Q: The target is a putative acetyltransferase, with this sequence: MSLRRLVRALRRAYWRKRLRLRSVHPTFLVGGRSSISRDFVAGAYAYVGPGCLIDPGVEIGTYTMLGPGVKIVGNDHVFDVAGRAIIFSGRPPFKATRIGSDAWIGANAVVMAGTRIGDGAIIAAGSVVTRDVPAFSVVGGVPARFIRKRFADEEQERRHAAFLRQPPRESEYCAPQGANRTEDPPR

The starting binder is a nanobody: EVQLVESGGGTVQPGGSLRLSCEVSGTFSYIFIAGWDRQAPGKQRELVATIFSFGDTIYADSVKGRFAISRDKDKNTVYLEMNNLKPEDTAVYYCDVRYWSANSRDSGDSWGQGTQVTVSS

Co-folded model of the target and the binder:
Amino acid sequence: MSLRRLVRALRRAYWRKRLRLRSVHPTFLVGGRSSISRDFVAGAYAYVGPGCLIDPGVEIGTYTMLGPGVKIVGNDHVFDVAGRAIIFSGRPPFKATRIGSDAWIGANAVVMAGTRIGDGAIIAAGSVVTRDVPAFSVVGGVPARFIRKRFADEEQERRHAAFLRQPPRESEYCAPQGANRTEDPPR
Amino acid sequence: EVQLVESGGGTVQPGGSLRLSCEVSGTFSYIFIAGWDRQAPGKQRELVATIFSFGDTIYADSVKGRFAISRDKDKNTVYLEMNNLKPEDTAVYYCDVRYWSANSRDSGDSWGQGTQVTVSS
């Protein structure tokens, strides 16, 4: 086992214990300090970046990545009872927020609680997702709207679907950003 | 652990129909990706159909418009409806599922022996 794999395994165990996460796969990784509800569910090789805020009732699938600063929120208070201030209103009926496998939620995106984000979906950074997102869709904006399919043609999509049906397995992680900073500064 | 039982195969005439079932039992929270593969004698295993976590589907070109994958969440059963069957659809059909459980064990490879589909002799 390489030193990098050992350090990663220790980081996985550390964050699970510190955040009291009982429903995450042993390979789940948190990239830094985040506010994550203890009922959070995460599949194999799922990742939550630093600075995220994850409300109760959230499940994410295998390989899914939440970029830094992602917020999954919005199921806080009833707001339509006349004569009752929002802060003293109850909560709406619970609705789970479910994100499929191999989805990528871009940095600083906001996902409204109760939405479903399909397998292989990509949410552009800074987007606000207010509606369900189909599998293999790229969406973005405020509110987020469909941009394009993730893959150029149906053959590539079928190949990726076949991959996602395989048992999850570890592969090569990316090098840390800036690891090869011996070249000229970016533009 | 999760067990899958495929059924519904058999022999039919060209143009006929069959409905395959894949019953999933065991301890799990939910099934998020499921699919059917097939393998004809002397050929490589081929992806036939996939159903994703929230109902999106994808099919092999050779079965598009003729086959339909579906799921009954109440029965934990994945179906493949096969219409207008052709001799080239003759194969052993295999189901697989990707599931989630609170104990974080994914499995796509709990299967029985598959179910044989034969389209005319």
């Amino acid at each position: 086992m390489s030193l990098r794999r050992l350090v990663r395994a220790l980081r996985r165990a550390y964050w699970r214990k510190r955040l009291r996460l009982r429903s995450v796969h042993p390979t789940f990784l948190v990239g830094g300090r985040s506010s994550i509800s203890r009922d959070f569910v995460a599949g194999a090789y799922a990742y939550v970046g630093p600075g995220c805020l994850i409300d109760p009732g959230v499940e994410i699938g295998t390989y899914t990545m939440l970029g830094p600063g992602v917020k999954i929120v919005g199921n806080d208070h009833v707001f339509d009872v006349a004569g009752r201030a929002i802060i003293f209103s109850g909560r709406p009926p619970f609705k789970a927020t479910r994100i499929g496998s191999d989805a990528w939620i871009g940095a600083n995106a906001v996902v409204m609680a109760g939405t479903r984000i399909g397998d292989g979906a990509i949410i552009a950074a800074g987007s606000v997702v207010t509606r369900d997102v189909p599998a293999f869709s790229v969406v973005g904006g405020v509110p987020a709207r469909f941009i394009r399919k993730r893959f150029a043609d149906e053959e590539q999509e079928r190949r990726h679907a076949a991959f996602l049906r395989q048992p999850p397995r570890e592969s090569e992680y990316c090098a840390p950003q800036g690891a090869n900073r011996t070249e000229d500064p970016p533009r | 652990e999760v067990q899958l039982v495929e059924s519904g195969g058999g022999t039919v005439q060209p143009g006929g129909s069959l409905r395959l079932s894949c019953e999933v039992s065991g301890t799990f929270s939910y099934i998020f990706i499921a699919g059917w593969d097939r393998q004809a004698p002397g050929k490589q295993r081929e992806l036939v159909a996939t159903i994703f976590s929230f109902g999106d589907t994808i099919y092999a070109d050779s079965v598009k418009g003729r086959f339909a994958i579906s799921r009954d969440k109440d029965k934990n059963t994945v179906y493949l409806e096969m219409n207008n069957l052709k001799p080239e659809d003759t194969a052993v059909y295999y189901c697989d599922v990707r599931y989630w459980s609170a104990n974080s064990r994914d499995s796509g490879d709990s299967w029985g022996q598959g179910t044989q589909v034969t389209v005319s002799s």

A: The structures and outcomes discussed here are all computed predictions, with no binding measurements behind them.

Q: True or false: with F32I, the nanobody no longer binds as well as its parent, the starting design.

A: True, it is predicted to bind less well. Binder F32, numbering sequentially along the chain, sits in CDR1 and only grazes target T62, S101 and D119. With isoleucine, the binder cannot be placed reliably. Such light contacts don't explain the loss, though the ring may help shape the loop.

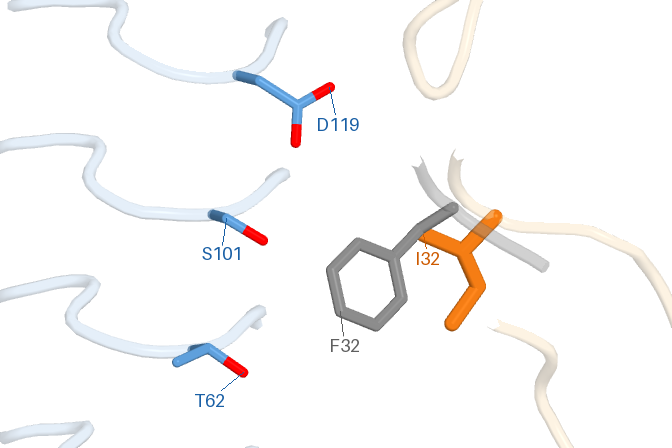
F32I beside target T62, S101 and D119, with the old side chain gray, the new one orange and target residues blue. The close-ups each come from a single predicted structure, whose polar contacts are dashed; the discussion ignores those that don't recur across predictions.

Q: Is binding lost with F54V?

A: Yes, predicted binding declines sharply. In the parent, F54 of CDR2 lies against target R98, R116, I117 and G118, whereas the mutant has no dependable binding position. Valine is short and branches next to the backbone, so it may be unable to cover that surface.

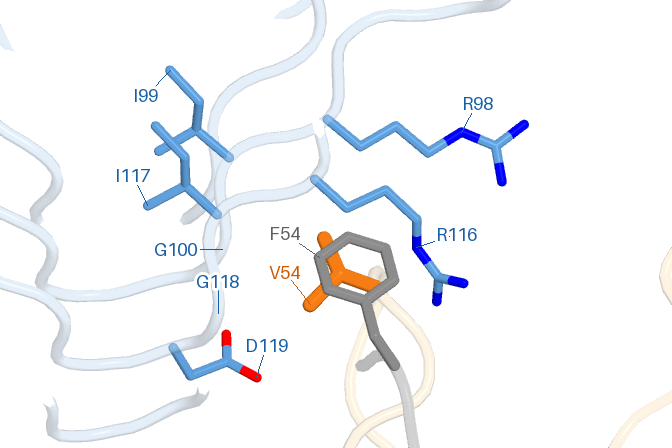
F54V with target R98 to G100 and R116 to D119.

Q: Would D106Q tighten or loosen the grip on the target?

A: Tighten it, by prediction, and this mutant becomes the parent. D106 in CDR3 rests on target P168, while the glutamine just brushes target H25. Elsewhere, binder L47 gains packing on target R165, binder R98 hydrogen-bonds to that arginine's backbone, and binder W100 meets target V24. The benefit may come from this wider resettling once the negative charge is gone.

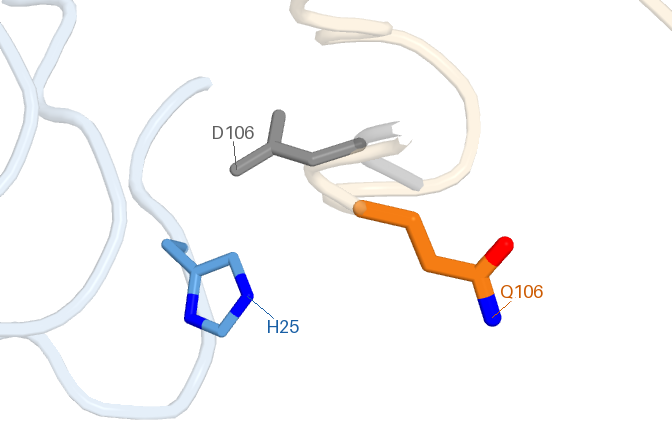
D106Q near target H25, with the earlier binder superimposed on the mutant's pose.

Q: Does W100R confer improved recognition of the target?

A: No, modelled recognition worsens. W100 in CDR3 lies against target V24, H25 and V41. The arginine instead contacts target F94 and forms a salt bridge with target D39, and the binder sits differently. The new charge pair apparently cannot make up for the broad tryptophan ring.

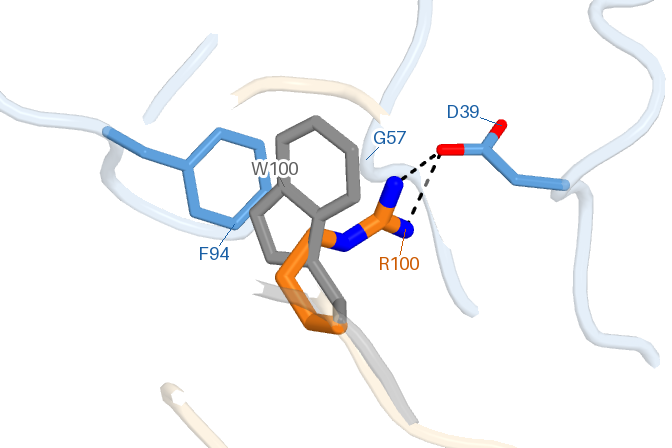
W100R with target D39, G57 and F94, the parent overlaid on the mutant's pose.

Q: Compare the F54T mutant with the parent: which binds more tightly?

A: The parent does, by a wide predicted margin. Its F54 covers target R98 and R116 to G118, but no convincing complex emerges with threonine. Threonine has roughly valine's shape with a hydroxyl in place of a methyl, which suggests that a short, branched side chain fits poorly whether polar or not.

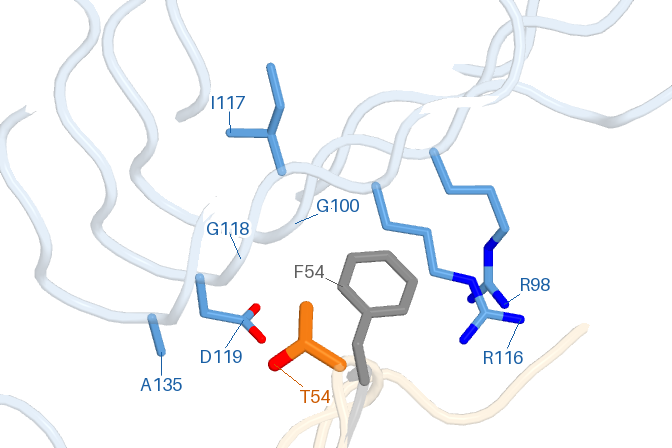
F54T overlaid on the parent's pose, with target R98, G100, R116 to D119 and A135.

Q: Gain, loss or no change from D96Y?

A: A large predicted loss. Binder D96 in CDR3 forms a salt bridge with target R165, and with tyrosine the binder's placement becomes uncertain. The replacement removes a negative charge and adds a bulky ring beside the arginine, and either could be responsible.

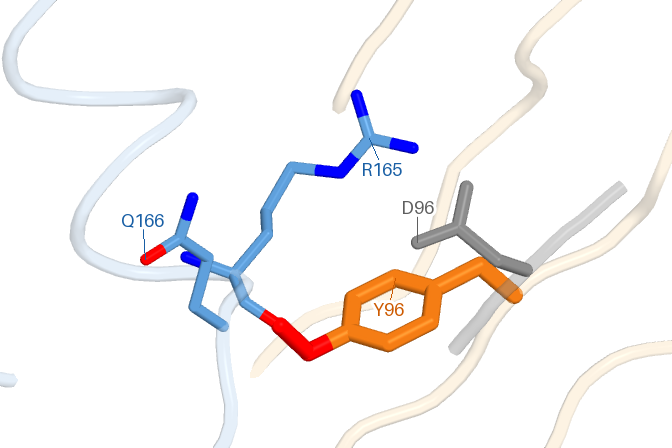
D96Y beside target R165 and Q166.

Q: True or false: with Y30R, the binder no longer binds as well as the parent.

A: False; it is expected to bind better now. Y30 in CDR1 only skims target V41, E59, I60 and R98. Arginine forms a salt bridge with E59 and lies against target R98, while binder I33 picks up contact with target D119. The attraction to E59 seems to outweigh having two positive side chains close together. The parent now carries Y30R/D106Q.

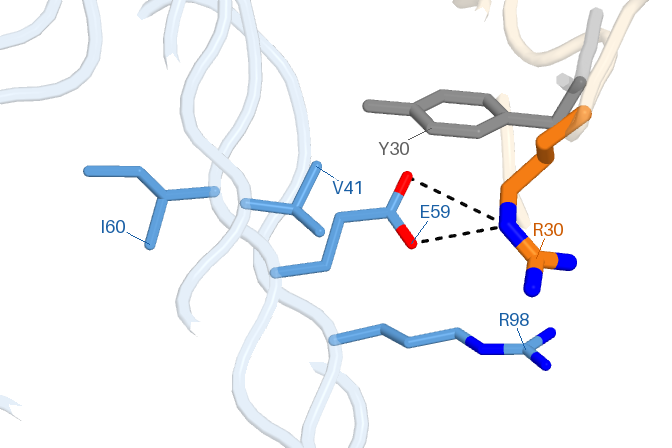
Y30R among target V41, E59, I60 and R98.

Q: Is binding lost with F54L?

A: Yes, computed binding declines. Leucine keeps the phenylalanine's contacts with target R116, I117 and G118 but loses target R98, and binder I33 comes away from target D119. Being hydrophobic is apparently not enough here, and reaching target R98 may matter.

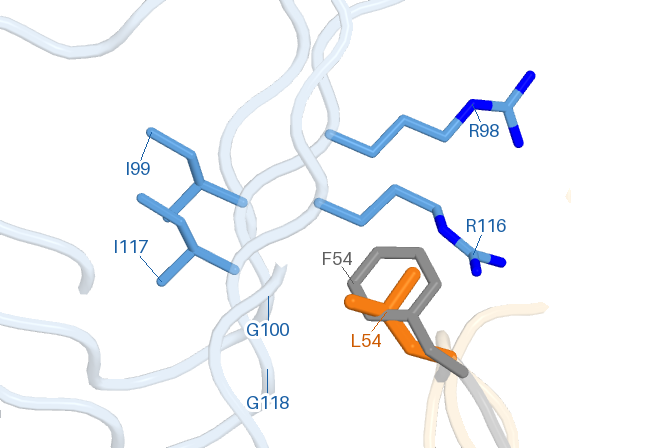
F54L with target R98 to G100 and R116 to G118.

Q: Would I33Q tighten or loosen the grip?

A: Loosen it considerably, according to the prediction. I33 in CDR1 nestles against target D119, L164 and R165, and the glutamine mutant finds no well-defined position on the target. Isoleucine can pack against leucine and the carbon portions of charged side chains, where a polar amide might be buried without suitable hydrogen-bond partners.

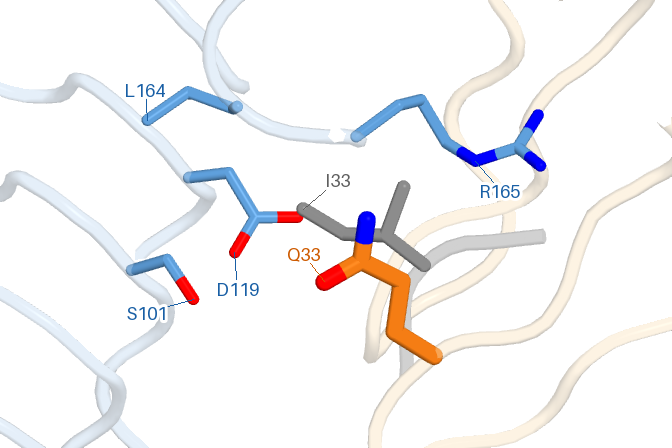
I33Q beside target S101, D119, L164 and R165.

Q: Does W100Y improve recognition of the target?

A: No, predicted recognition is far worse. The tryptophan's contacts with target V24, H25 and V41 give way to tyrosine contacts with target G57, E59 and F94, including a hydrogen bond to E59, and the binder docks differently. A smaller aromatic ring seems insufficient to hold the parent's arrangement.

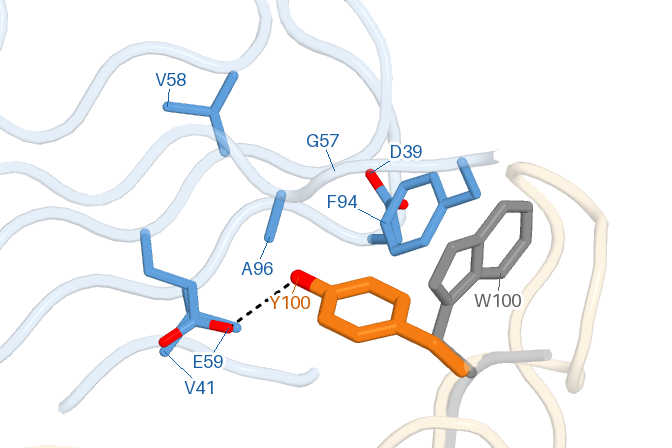
W100Y with target residues including V41, G57, E59 and F94, the parent superimposed on the mutant's pose.

Q: Between the F54M mutant and the parent, which binds more tightly?

A: The parent is predicted to, by a long way. Methionine keeps target R116, I117 and G118 and reaches target D132, but gives up target R98, as leucine does. Binder F52 gains target L164, and binder W100 gains target A42 and G43. Binder I33 loses target D119, while binder D61 moves away from the like-charged target E154. These mixed changes don't explain the size of the drop.

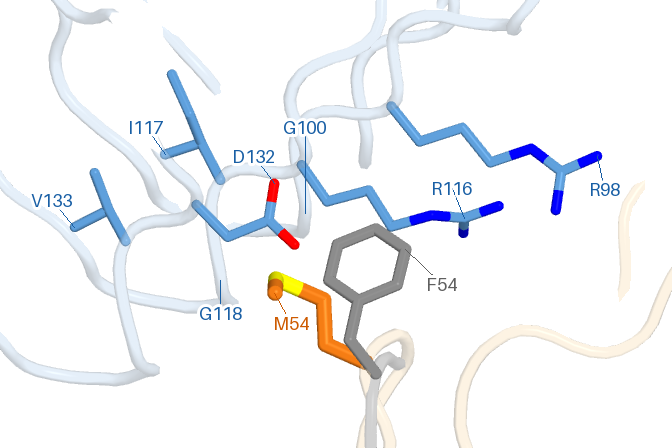
F54M with target R98, G100, R116 to G118, D132 and V133.

Q: Gain, loss or no change from W100V?

A: Loss, and a large one as modelled. Where tryptophan spans target V24, H25 and V41, valine makes no consistent contact. Taken with arginine and tyrosine, this suggests that the position needs the large, flat surface of tryptophan.

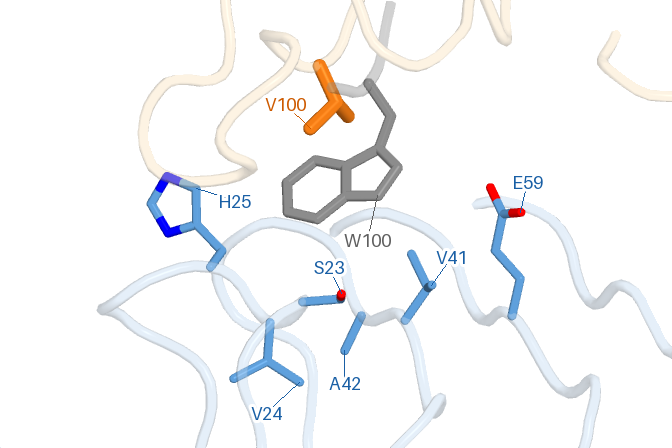
W100V near target S23 to H25, V41, A42 and E59.

Q: True or false: F52L leaves the binder holding the target less well than the parent does.

A: False; predicted binding improves, so the parent becomes Y30R/F52L/D106Q. F52 in CDR2 touches target D119, F136 and A161. Leucine keeps D119 and F136, while binder T50 takes up A161. Binder W100 shifts from target H25 and V41 to target G43 and G61, and binder I33 loses target D119. The smaller hydrophobic side chain may let the surfaces settle together more comfortably.

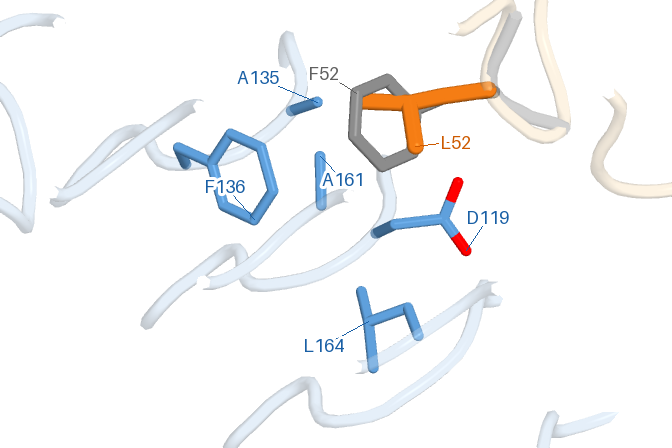
F52L among target D119, A135, F136, A161 and L164.

Q: Is binding lost with F54Q?

A: No, it is predicted to stay about the same, and the parent keeps F54. Glutamine gives up target R116 and I117 but still lies against target R98 and G118, so an aromatic ring appears dispensable. Keeping target R98 may be what separates it from leucine and methionine, although those mutants come from a parent without F52L.

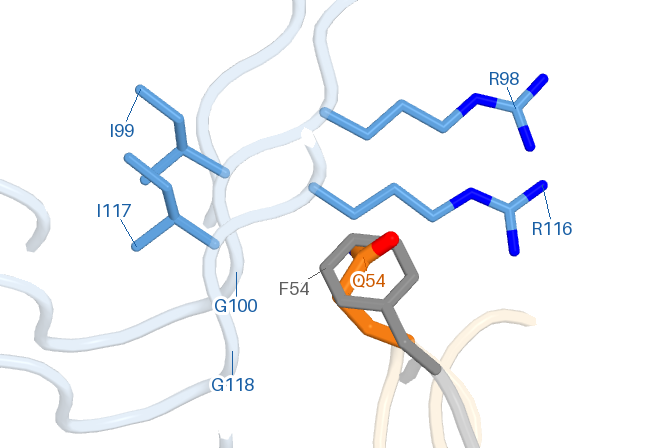
F54Q beside target R98 to G100 and R116 to G118.

Q: Would R98F, in the binder, tighten or loosen the grip?

A: Loosen it, as computed, so the arginine stays. Binder R98 in CDR3 runs along target R165 and Q166. Phenylalanine keeps R165 but trades Q166 for target T62 and P168. Binder W100 also loses target G61, and binder R105 loses target S23, which suggests that the rigid ring disturbs the rest of the loop.

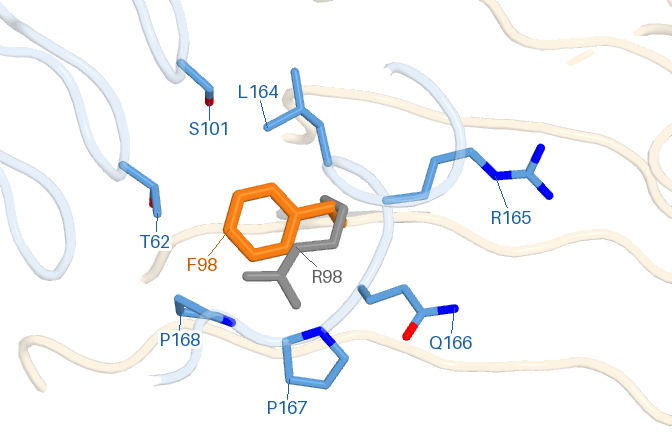
Binder R98F with target T62, S101 and L164 to P168.

Q: Which design comes out best overall?

A: Y30R/F52L/D106Q, which is predicted to bind far better than the start and has a confidently modelled interface. Its sequence is: EVQLVESGGGTVQPGGSLRLSCEVSGTFSRIFIAGWDRQAPGKQRELVATILSFGDTIYADSVKGRFAISRDKDKNTVYLEMNNLKPEDTAVYYCDVRYWSANSRQSGDSWGQGTQVTVSS

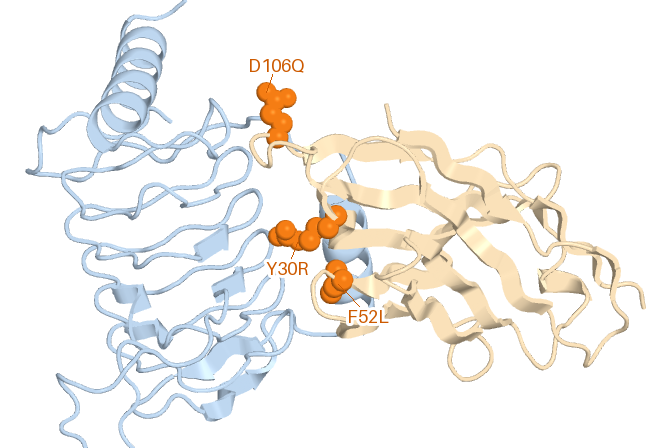
The whole final complex, with the target pale blue, the binder pale orange and the Y30R/F52L/D106Q side chains as orange spheres.

Q: What does this target want from a binder?

A: The predictions favor surrounding target R165 with acidic and hydrophobic side chains: binder D37 and D96 form salt bridges to it, T50 hydrogen-bonds to it and I33 packs against it. In CDR2, they favor leucine over phenylalanine at 52, against target D119 and F136, and phenylalanine or glutamine at 54, reaching target R98 and G118. Binder S53 hydrogen-bonds to target D119, and binder D61 and K64 pair with target R158 and E154 respectively, though no mutant tests those positions.

Elsewhere in the binder, they favor arginine at 30 to pair with target E59, arginine at 98 along target R165 and Q166, tryptophan at 100 over target G43 and G61, and neutral glutamine over aspartate at 106, near target H25. They argue against isoleucine for F32, a polar amide at 33, tyrosine for the acid at 96 and phenylalanine at 98. They also disfavor valine, threonine, leucine or methionine at 54, and exchanging W100 for arginine, tyrosine or valine.